Mutating an antibody Fv against a DUF3617 family protein

The binder covers a surface made mostly of loops, with short stretches of helix and strand, on a DUF3617 family protein from Paracoccaceae. Acidic side chains and glycines lie there alongside exposed aromatic and aliphatic residues. All structures and binding effects described here come from computation, and none is a laboratory measurement.

Target sequence: MKRYILATALLASPVFAEVPPWVGIWTADPDWCQYAELIGGHDPAPIRITQTEVSGLENNCSITGVRSNAQKQYWELTLSCSGEGEQYQDTALLMLDGDDTLWRWFGRGDPFKFIRCEG

Starting Fv: VH: QVQLKQSGPGLVQPSQSLSITCTVSGFSLTKFNIHWVRQSPGKGLEWLGVIYANGETHYNTPFTSRLSINKDNSKSQVFFKMNSLQSNDTAIYYCARERGQFSSGLAYWGQGTLVTVSA VL: DILLTQSPVILSVSPGERVSFSCRASQSVSNYLHWYQQRTNGSPRLLIKYAFMLLDGIPSRFSGSGSGTDFTLSINSVESEDIADYYCQQRFSKISTFGAGTKLELK

In silico complex, binder last:
């Protein structure tokens, strides 16, 4: 469920001392890893998650907050997104299973399963 | 405002070529992919191919030998050409654009061009 | 090619009833399944992207669910303006395919 909150400014994106394990290029199909440099212009394509952005699937979003459980198994990312000329707030719920599997849940429907593209 | 307007003939003789021009406005062809889909009573909705923002094309397998999609970015025009039409190519032909650079759903459609291949 | 099988071919319901449209893929398409509405004499209209994400401007009575091979579009209280054909489309493969459609009609 998206919450539409007007972000009044570009908030400073969180910067971590160590790269979070959810950073990477993530794909529904390993064959799409070849399109990592075409995210936003090719379909199919993987998604990209950096320390400051989530791109692909639907939109391009800045990460404006991160919460996690004590064991660093799942994360809630607060997002400021743009798509189709609109700005809106959203949340990404991420769960890692090992180094190579990421689940992203949008608060409803079935979660998306991704595997890591080798870097 | 995003618009896709189609032109081209309504009646085509057997074995002739079909040409349809899709003229777009409200966005740049250098940033969005354009898909072609046809609809007939016998086969329903049938995806024909795509021209990507970078100019690369991909065609549905049965059409690879007779379909050509080209564009002129400066004129905001996409050109659909299909050779060797037969009666079972009678259909409404659509050009369509994805909702956004990161979205794969076809949210913007032309008005359709009814093509009848006479016997 | 990935085959999408829609069922039933025709749904006949009374106004206010809940309806569900089925789309089954011949192999997994993950969540890369979109739903379209097409009214008589109109172009297809994108309703739902990625199985469940409702486009802006689409009434909240529409919803979608599923992943992998089995997908459902639902209307929780059918209105007369919902009379249309409904199609699923997969965009998992480079070669996209559509289902054959389900016609919704009122009794």
């Amino acid at each position: 469920m998206k919450r539409y909150i007007l972000a009044t400014a570009l908030l400073a994106s969180p910067v971590f001392a160590e790269v979070p394990p959810w950073v990477g290029i993530w794909t529904a199909d390993p064959d799409w890893c070849q399109y990592a440099e075409l995210i936003g212009g090719h379909d199919p394509a993987p998604i990209r998650i950096t320390q400051t952005e989530v791109s692909g699937l639907e939109n391009n979003c800045s990460i404006t907050g991160v919460r996690s459980n004590a064991q660093k198994q799942y994360w809630e990312l607060t997002l400021s997104c743009s798509g189709e000329g609109e700005q809106y707030q959203d949340t990404a719920l991420l769960m890692l299973d090992g180094d190579d599997t990421l689940w992203r849940w949008f608060g409803r429907g079935d979660p998306f399963k991704f595997i890591r593209c080798e870097g | 405002q995003v618009q896709l307007k189609q032109s081209g003939p309504g009646l085509v003789q057997p074995s002739q070529s079909l040409s349809i021009t899709c003229t777009v406005s409200g966005f740049s062809l250098t940033k969005f992919n354009i898909h072609w889909v046809r609809q007939s009573p016998g086969k329903g909705l049938e995806w024909l191919g795509v021209i990507y923002a970078n100019g690369e094309t991909h065609y549905n397998t049965p059409f690879t030998s007779r379909l050509s999609i080209n564009k002129d970015n400066s004129k905001s025009q996409v050109f659909f050409k299909m050779n060797s039409l037969q009666s079972n190519d009678t259909a409404i032909y659509y050009c369509a654009r994805e909702r956004g650079q990161f979205s794969s759903g076809l949210a913007y459609w032309g008005q359709g061009t009814l093509v009848t291949v006479s016997a | 090619d990935i085959l999408l099988t829609q069922s039933p071919v025709i749904l006949s319901v009374s106004p206010g009833e809940r309806v569900s449209f089925s789309c089954r893929a011949s192999q997994s398409v993950s969540n890369y399944l979109h739903w379209y509405q097409q009214r008589t004499n109109g172009s297809p209209r994108l309703l739902i992207k990625y199985a469940f994400m409702l486009l802006d401007g689409i009434p909240s009575r529409f919803s979608g669910s599923g992943s992998g091979t089995d997908f459902t579009l639902s209307i929780n209280s059918v209105e007369s303006e919902d009379i249309a054909d409904y199609y699923c489309q997969q965009r998992f493969s480079k070669i996209s395919t559509f289902g054959a459609g389900t016609k919704l009609e009122l009794k």

Binder residues carry the prefix H: for the heavy chain or L: for the light chain, while target residues have none. Numbering runs sequentially along each chain and follows no antibody scheme. Each step mutates the template, meaning the best design so far, and is compared with it.

1. F to G at position H:102, in CDR-H3, is predicted to boost binding. The phenylalanine packed against I39, G40 and the stretch from S55 to N60, whereas the glycine hydrogen bonds to D43 through its backbone. H:R99 gains a salt bridge with E58 and H:Q101 reaches G56, although L:Y32 and L:Y50 give up contacts with L57. Removing the ring may let the loop settle into better polar pairings. This design becomes the template.

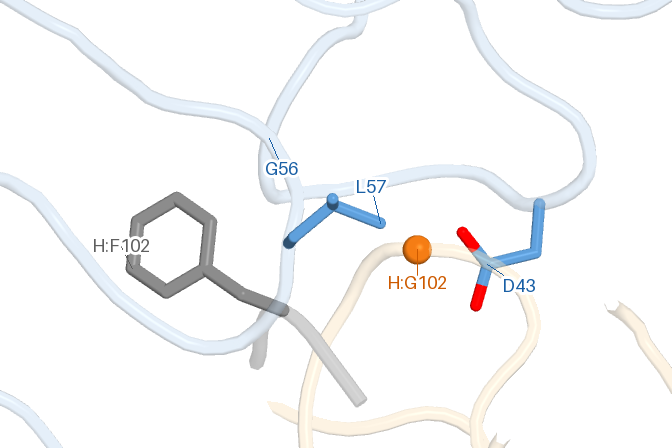
F to G at H:102 near D43, G56 and L57, with the old binder laid onto the new pose, the old side chain gray, the new residue orange and target residues blue. Here and below, any dashes link polar atoms that lie close in one sampled model; a bond that most other predictions lack is treated as absent in the text.

2. N to Y at position H:54, G to A at H:100 and Y to S at H:108 together rank far lower. H:Y54 packs on G41 and H42 and hydrogen bonds to H42, but H:Y52 loses its own packing there. H:A100 only grazes G40 through D43, and H:S108 lacks the tyrosine's faint contact with E84. The backbone hydrogen bond between H:Q101 and E58 also goes. CDR-H3 may be displaced, though no single mutation can be blamed.

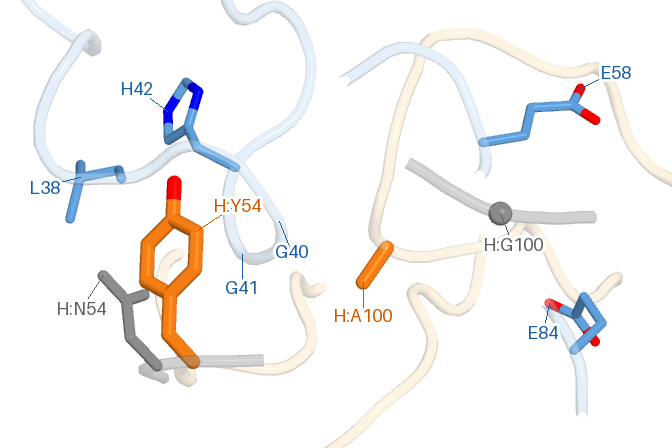
N to Y at H:54 and G to A at H:100, shown with G40, G41, H42, E58 and E84.

3. N to Q at position L:31, in CDR-L1, leaves predicted affinity about the same. Both amides pack on F112, and the longer glutamine adds hydrogen bonds to the backbone of D110 and P111. Their value may be offset by the cost of ordering a more flexible side chain. The template keeps asparagine.

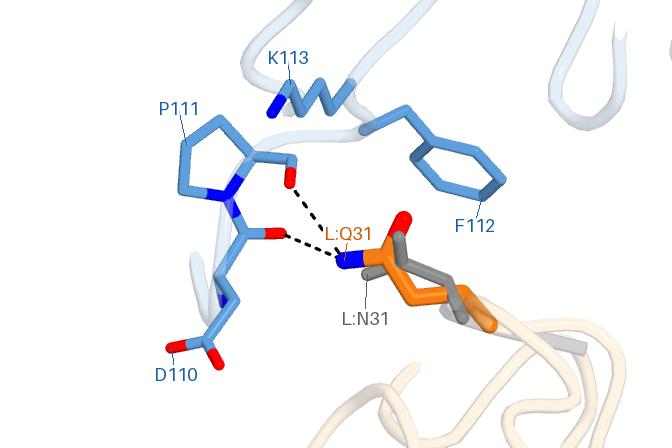
N to Q at L:31, beside D110, P111, F112 and K113.

4. With K to H at position L:49, a framework site, predicted affinity decreases. Histidine still packs on E58 and hydrogen bonds to it, but the lysine's salt bridge is gone, and H:Q101 loses contacts with E58 and N59. A short, mostly neutral side chain is probably a poorer partner for this carboxylate, so lysine stays.

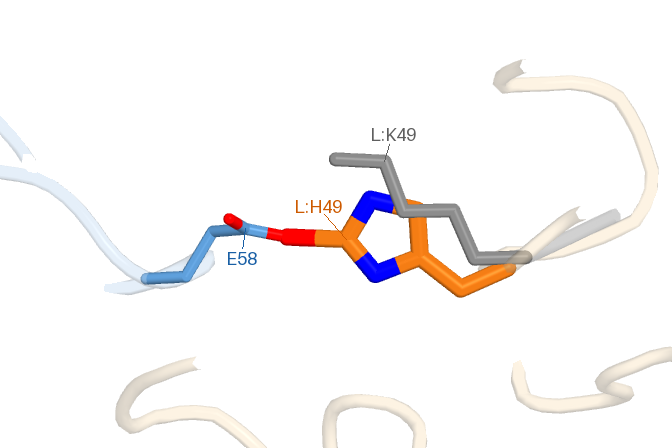
K to H at L:49, next to E58.

5. F to S at position L:92, in CDR-L3, is predicted to diminish binding greatly. The phenylalanine lay against D29 and W32, which serine hardly reaches. Hydrogen bonds from H:Y52 to D43 and from H:Q101 to N59 disappear as well. The likely cost is uncovering W32, whose broad ring is well matched by another aromatic.

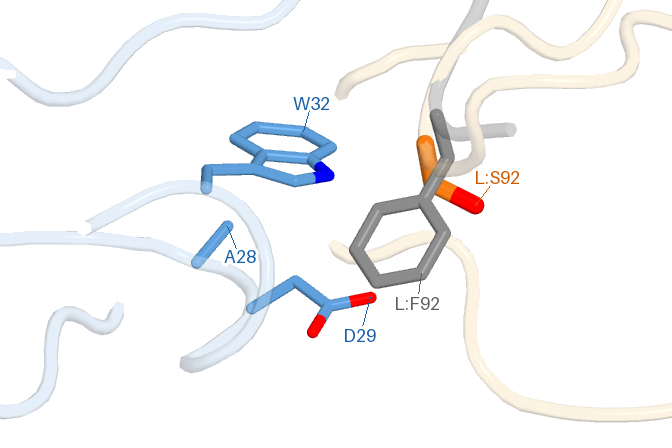
F to S at L:92, with A28, D29 and W32.

6. For F to Y at position H:32 combined with G to L at H:100, the predicted effect is negative. H:Y32 loses the phenylalanine's marginal contact with E84. H:L100 packs on E58 and E84, while H:R99 loses its packing on E58 and H:Q101 its backbone hydrogen bond there. A hydrophobic group between carboxylates may crowd out better partners. The same bond vanished in step 2, which hints that glycine suits H:100, but neither step changes it alone.

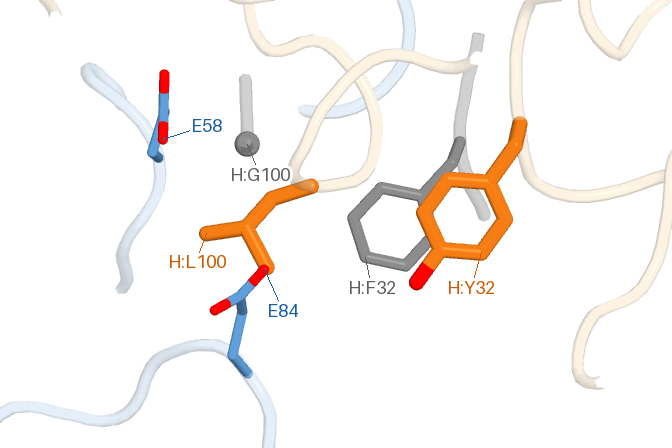
G to L at H:100 and F to Y at H:32, with E58 and E84.

7. N to R at position H:54 with Y to H at L:50 ranks lower. The arginine packs on L38 without forming a salt bridge. In CDR-L2, the tyrosine spanned L57, E58 and F112, but histidine retains only F112. The smaller, more polar ring plausibly leaves this patch less well covered, although the arginine could contribute to the decline.

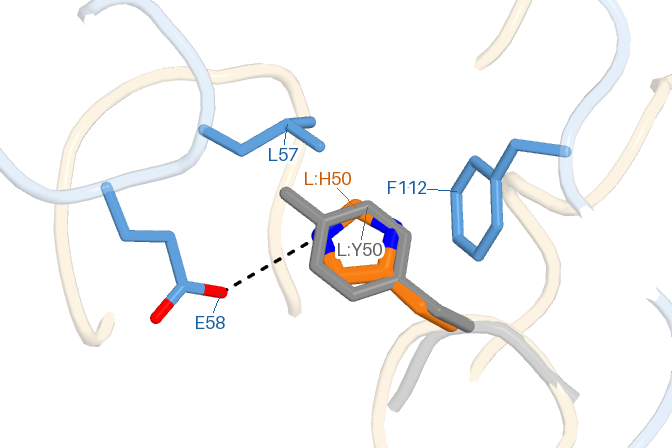
Y to H at L:50, among L57, E58 and F112.

8. Predicted affinity decreases sharply with H to D at position H:58, Q to E at H:101 and N to Q at L:31. Neither residue at H:58 makes steady contact, and L:Q31 behaves as in step 3, where it was neutral. H:Q101 packed on G40, G56 and E58 and hydrogen bonded to the backbone of E58 and N59, whereas glutamate keeps only G40. Added negative charge near D43 and E58 is a likely cause, but the heavy-chain mutations are not tested separately.

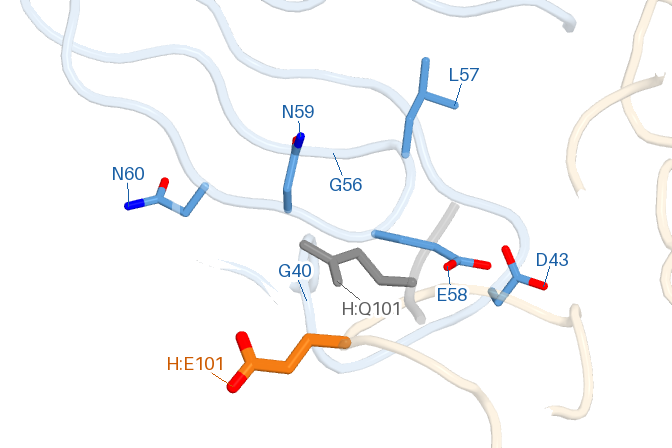
Q to E at H:101, with G40, D43 and the loop from G56 to N60.

9. F to R at position L:52, in CDR-L2, has a strongly negative predicted effect. Phenylalanine packed on F106, R108, G109 and F112. Arginine keeps G109 and F112 and engages D110, including a hydrogen bond to its backbone, but leaves F106 and R108. L:S67 also loses its hold on D110. Despite the target's many acids, this pocket appears to prefer an aromatic ring, and nearby R108 may repel a positive charge.

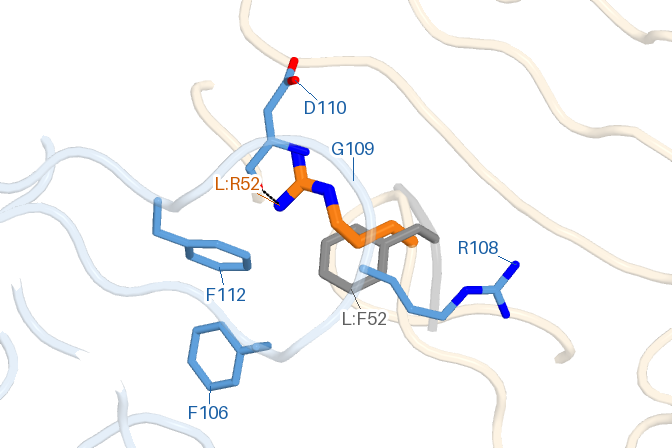
R replacing F at L:52, near F106, R108, G109, D110 and F112.

10. I to V at position H:34 plus A to V at H:53 ranks higher. Position H:34 has no steady target contact before or after. In CDR-H2, H:V53 packs on G41, which alanine only brushed. Glycine leaves its backbone accessible, so a slightly larger nonpolar group may fill a gap there, though an internal effect of H:V34 cannot be excluded. Both mutations enter the template.

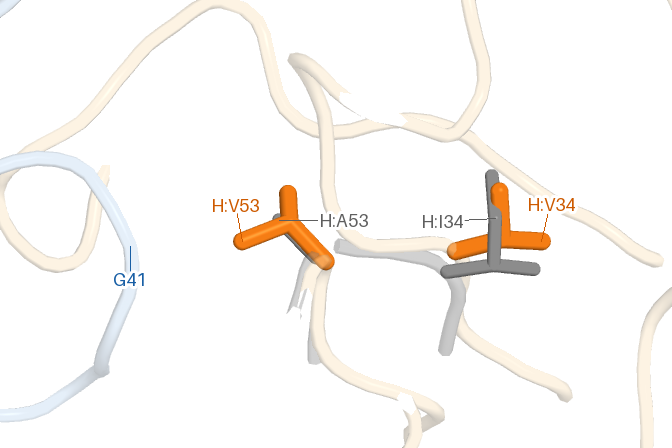
A to V at H:53 and I to V at H:34, with G41.

11. N to Q at position L:31, now on the updated template, ranks about level. Here asparagine already hydrogen bonds to the D110 backbone and packs on F112. Glutamine keeps these contacts and adds the P111 backbone, again without evident benefit. Asparagine is retained.

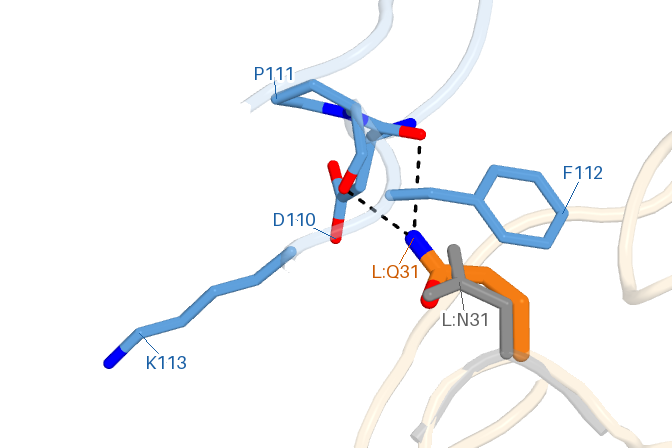
N to Q at L:31, alongside the stretch from D110 to K113.

12. With Y to N at position L:32, in CDR-L1, predicted affinity decreases steeply. The tyrosine packed on A28 and W32. The mutant has no reliably modelled binding arrangement, so its contacts cannot be interpreted. A small amide probably cannot replace the ring's broad surface, and tyrosine stays.

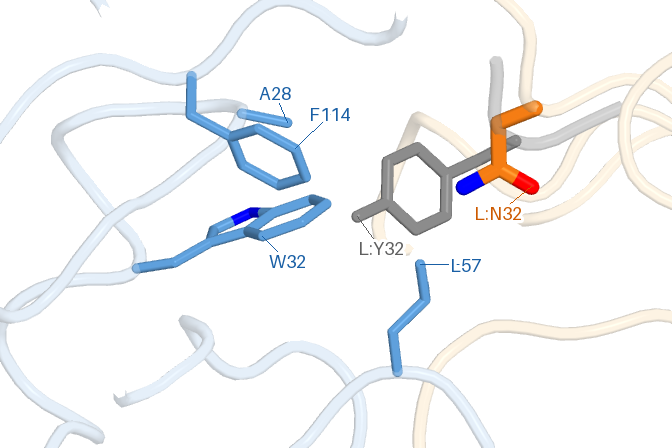
Y to N at L:32, with A28, W32, L57 and F114.

13. A to S at position L:51, in CDR-L2, has a neutral predicted effect. Neither small residue touches the target consistently, so the added hydroxyl has no evident partner across the interface. The template is unchanged.

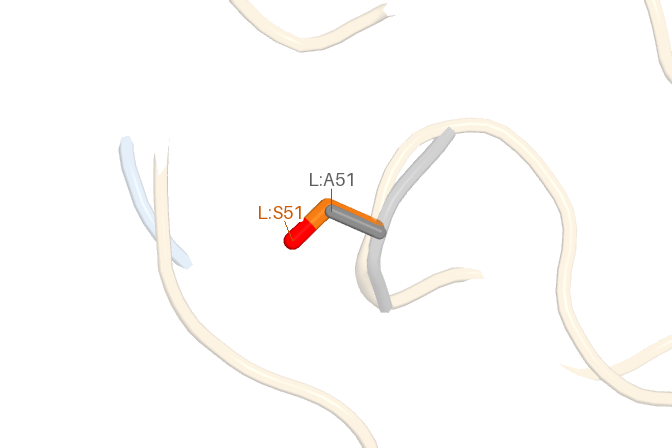
A to S at L:51, with no target residue close enough to be drawn.

14. E to T at position H:98, L to I at H:106 and A to S at L:51 are together predicted to boost binding. H:E98 held a negative charge close to D43, and none of the new residues contacts the target steadily. Hydrogen bonds appear from H:N33 to D43, H:S104 to E58 and L:Y50 to the L57 backbone, while H:Q101 loses some contacts. Relief of repulsion is the most plausible explanation. L:S51 was neutral alone, but the share of H:I106 is unknown. All three mutations are carried forward.

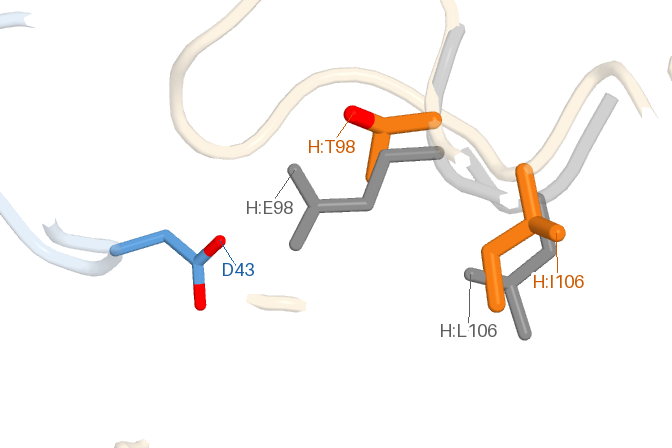
E to T at H:98 and L to I at H:106, with D43.

15. The design with Y to R at position L:32 ranks far lower. In this template the tyrosine packs on A28, W32 and L57, and with arginine the placement of the binder again becomes uncertain. Since both a small amide and a long cation fare badly, this largely nonpolar site seems to need the ring, and size alone is unlikely to suffice.

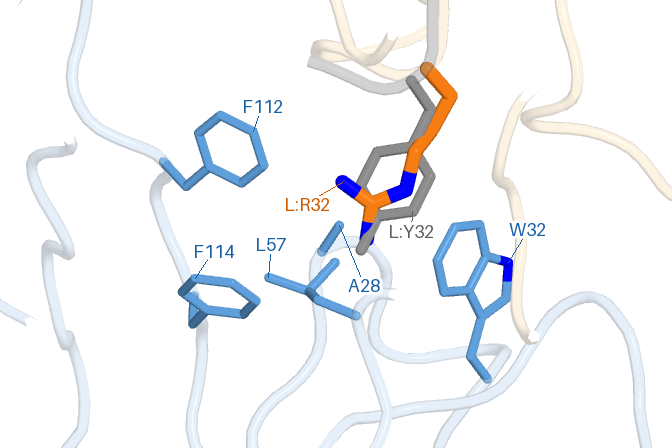
Y to R at L:32, shown with A28, W32, L57, F112 and F114.

16. N to Y at position H:33, I back to L at H:106 and K to P at L:94 are jointly predicted to diminish binding. H:Y33 preserves the hydrogen bond to D43 and adds packing on G41, H42 and D43. H:L106 makes no steady contact, and proline packs on P44 as lysine did. These contacts do not explain the decline. Proline could strain CDR-L3, or losing the lysine's charge could matter, but the mutations are not separated. The template stands.

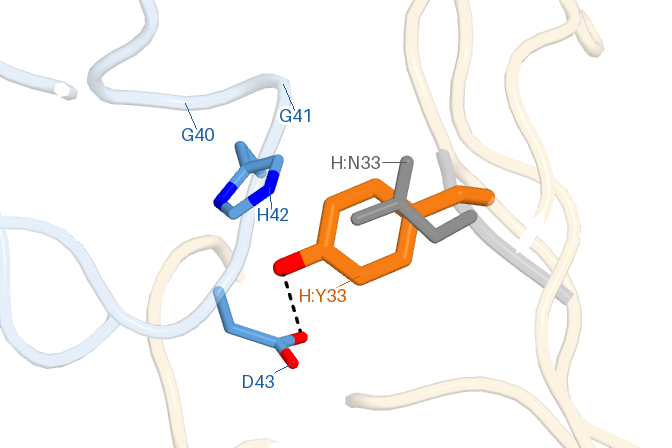
N to Y at H:33, beside G40, G41, H42 and D43.

The best design overall comes from step 14. It carries H:V34, H:V53, H:T98, H:G102, H:I106 and L:S51, ranks far higher than the starting Fv and has a confidently modelled interface.

Final Fv: VH: QVQLKQSGPGLVQPSQSLSITCTVSGFSLTKFNVHWVRQSPGKGLEWLGVIYVNGETHYNTPFTSRLSINKDNSKSQVFFKMNSLQSNDTAIYYCARTRGQGSSGIAYWGQGTLVTVSA VL: DILLTQSPVILSVSPGERVSFSCRASQSVSNYLHWYQQRTNGSPRLLIKYSFMLLDGIPSRFSGSGSGTDFTLSINSVESEDIADYYCQQRFSKISTFGAGTKLELK

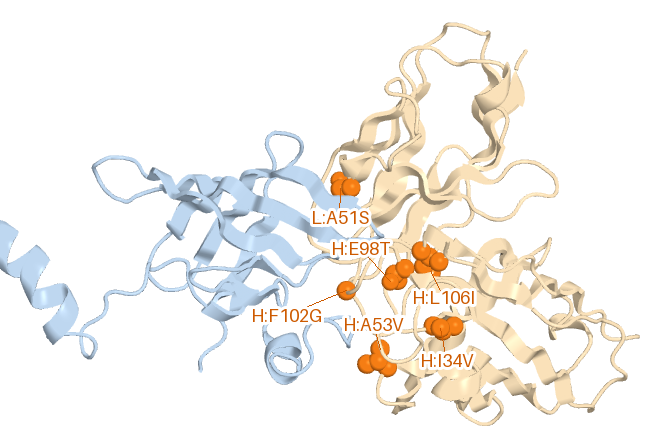
The whole final complex, with the target pale blue, the binder pale orange and side chains that differ from the start as orange spheres.

Against this target, the predictions favor aromatic rings on the light chain. L:Y32 and L:F92 cover A28 and W32, and L:F52 lies against F106 and F112. Polar or charged replacements at these positions each greatly reduce predicted affinity. L:Y50, spanning L57 and F112, probably belongs with them, while L:31 accepts either amide.

Around the target's acids, the predictions favor positive charges and hydrogen-bond donors. L:K49 and H:R99 pair with E58, L:R91 with D43 and H:R97 with E84, though only the lysine is tested by mutation. Glycine is preferred to phenylalanine at H:102. Combined mutations give more tentative support to glycine at H:100, uncharged residues at H:98 and H:101, and valine at H:53 against G41.

The predictions argue against acidic side chains near D43 and E58, extra bulk at the tip of CDR-H3, and trading an aromatic contact for a polar one. Added contacts alone are a poor guide, since several designs gain them without ranking higher.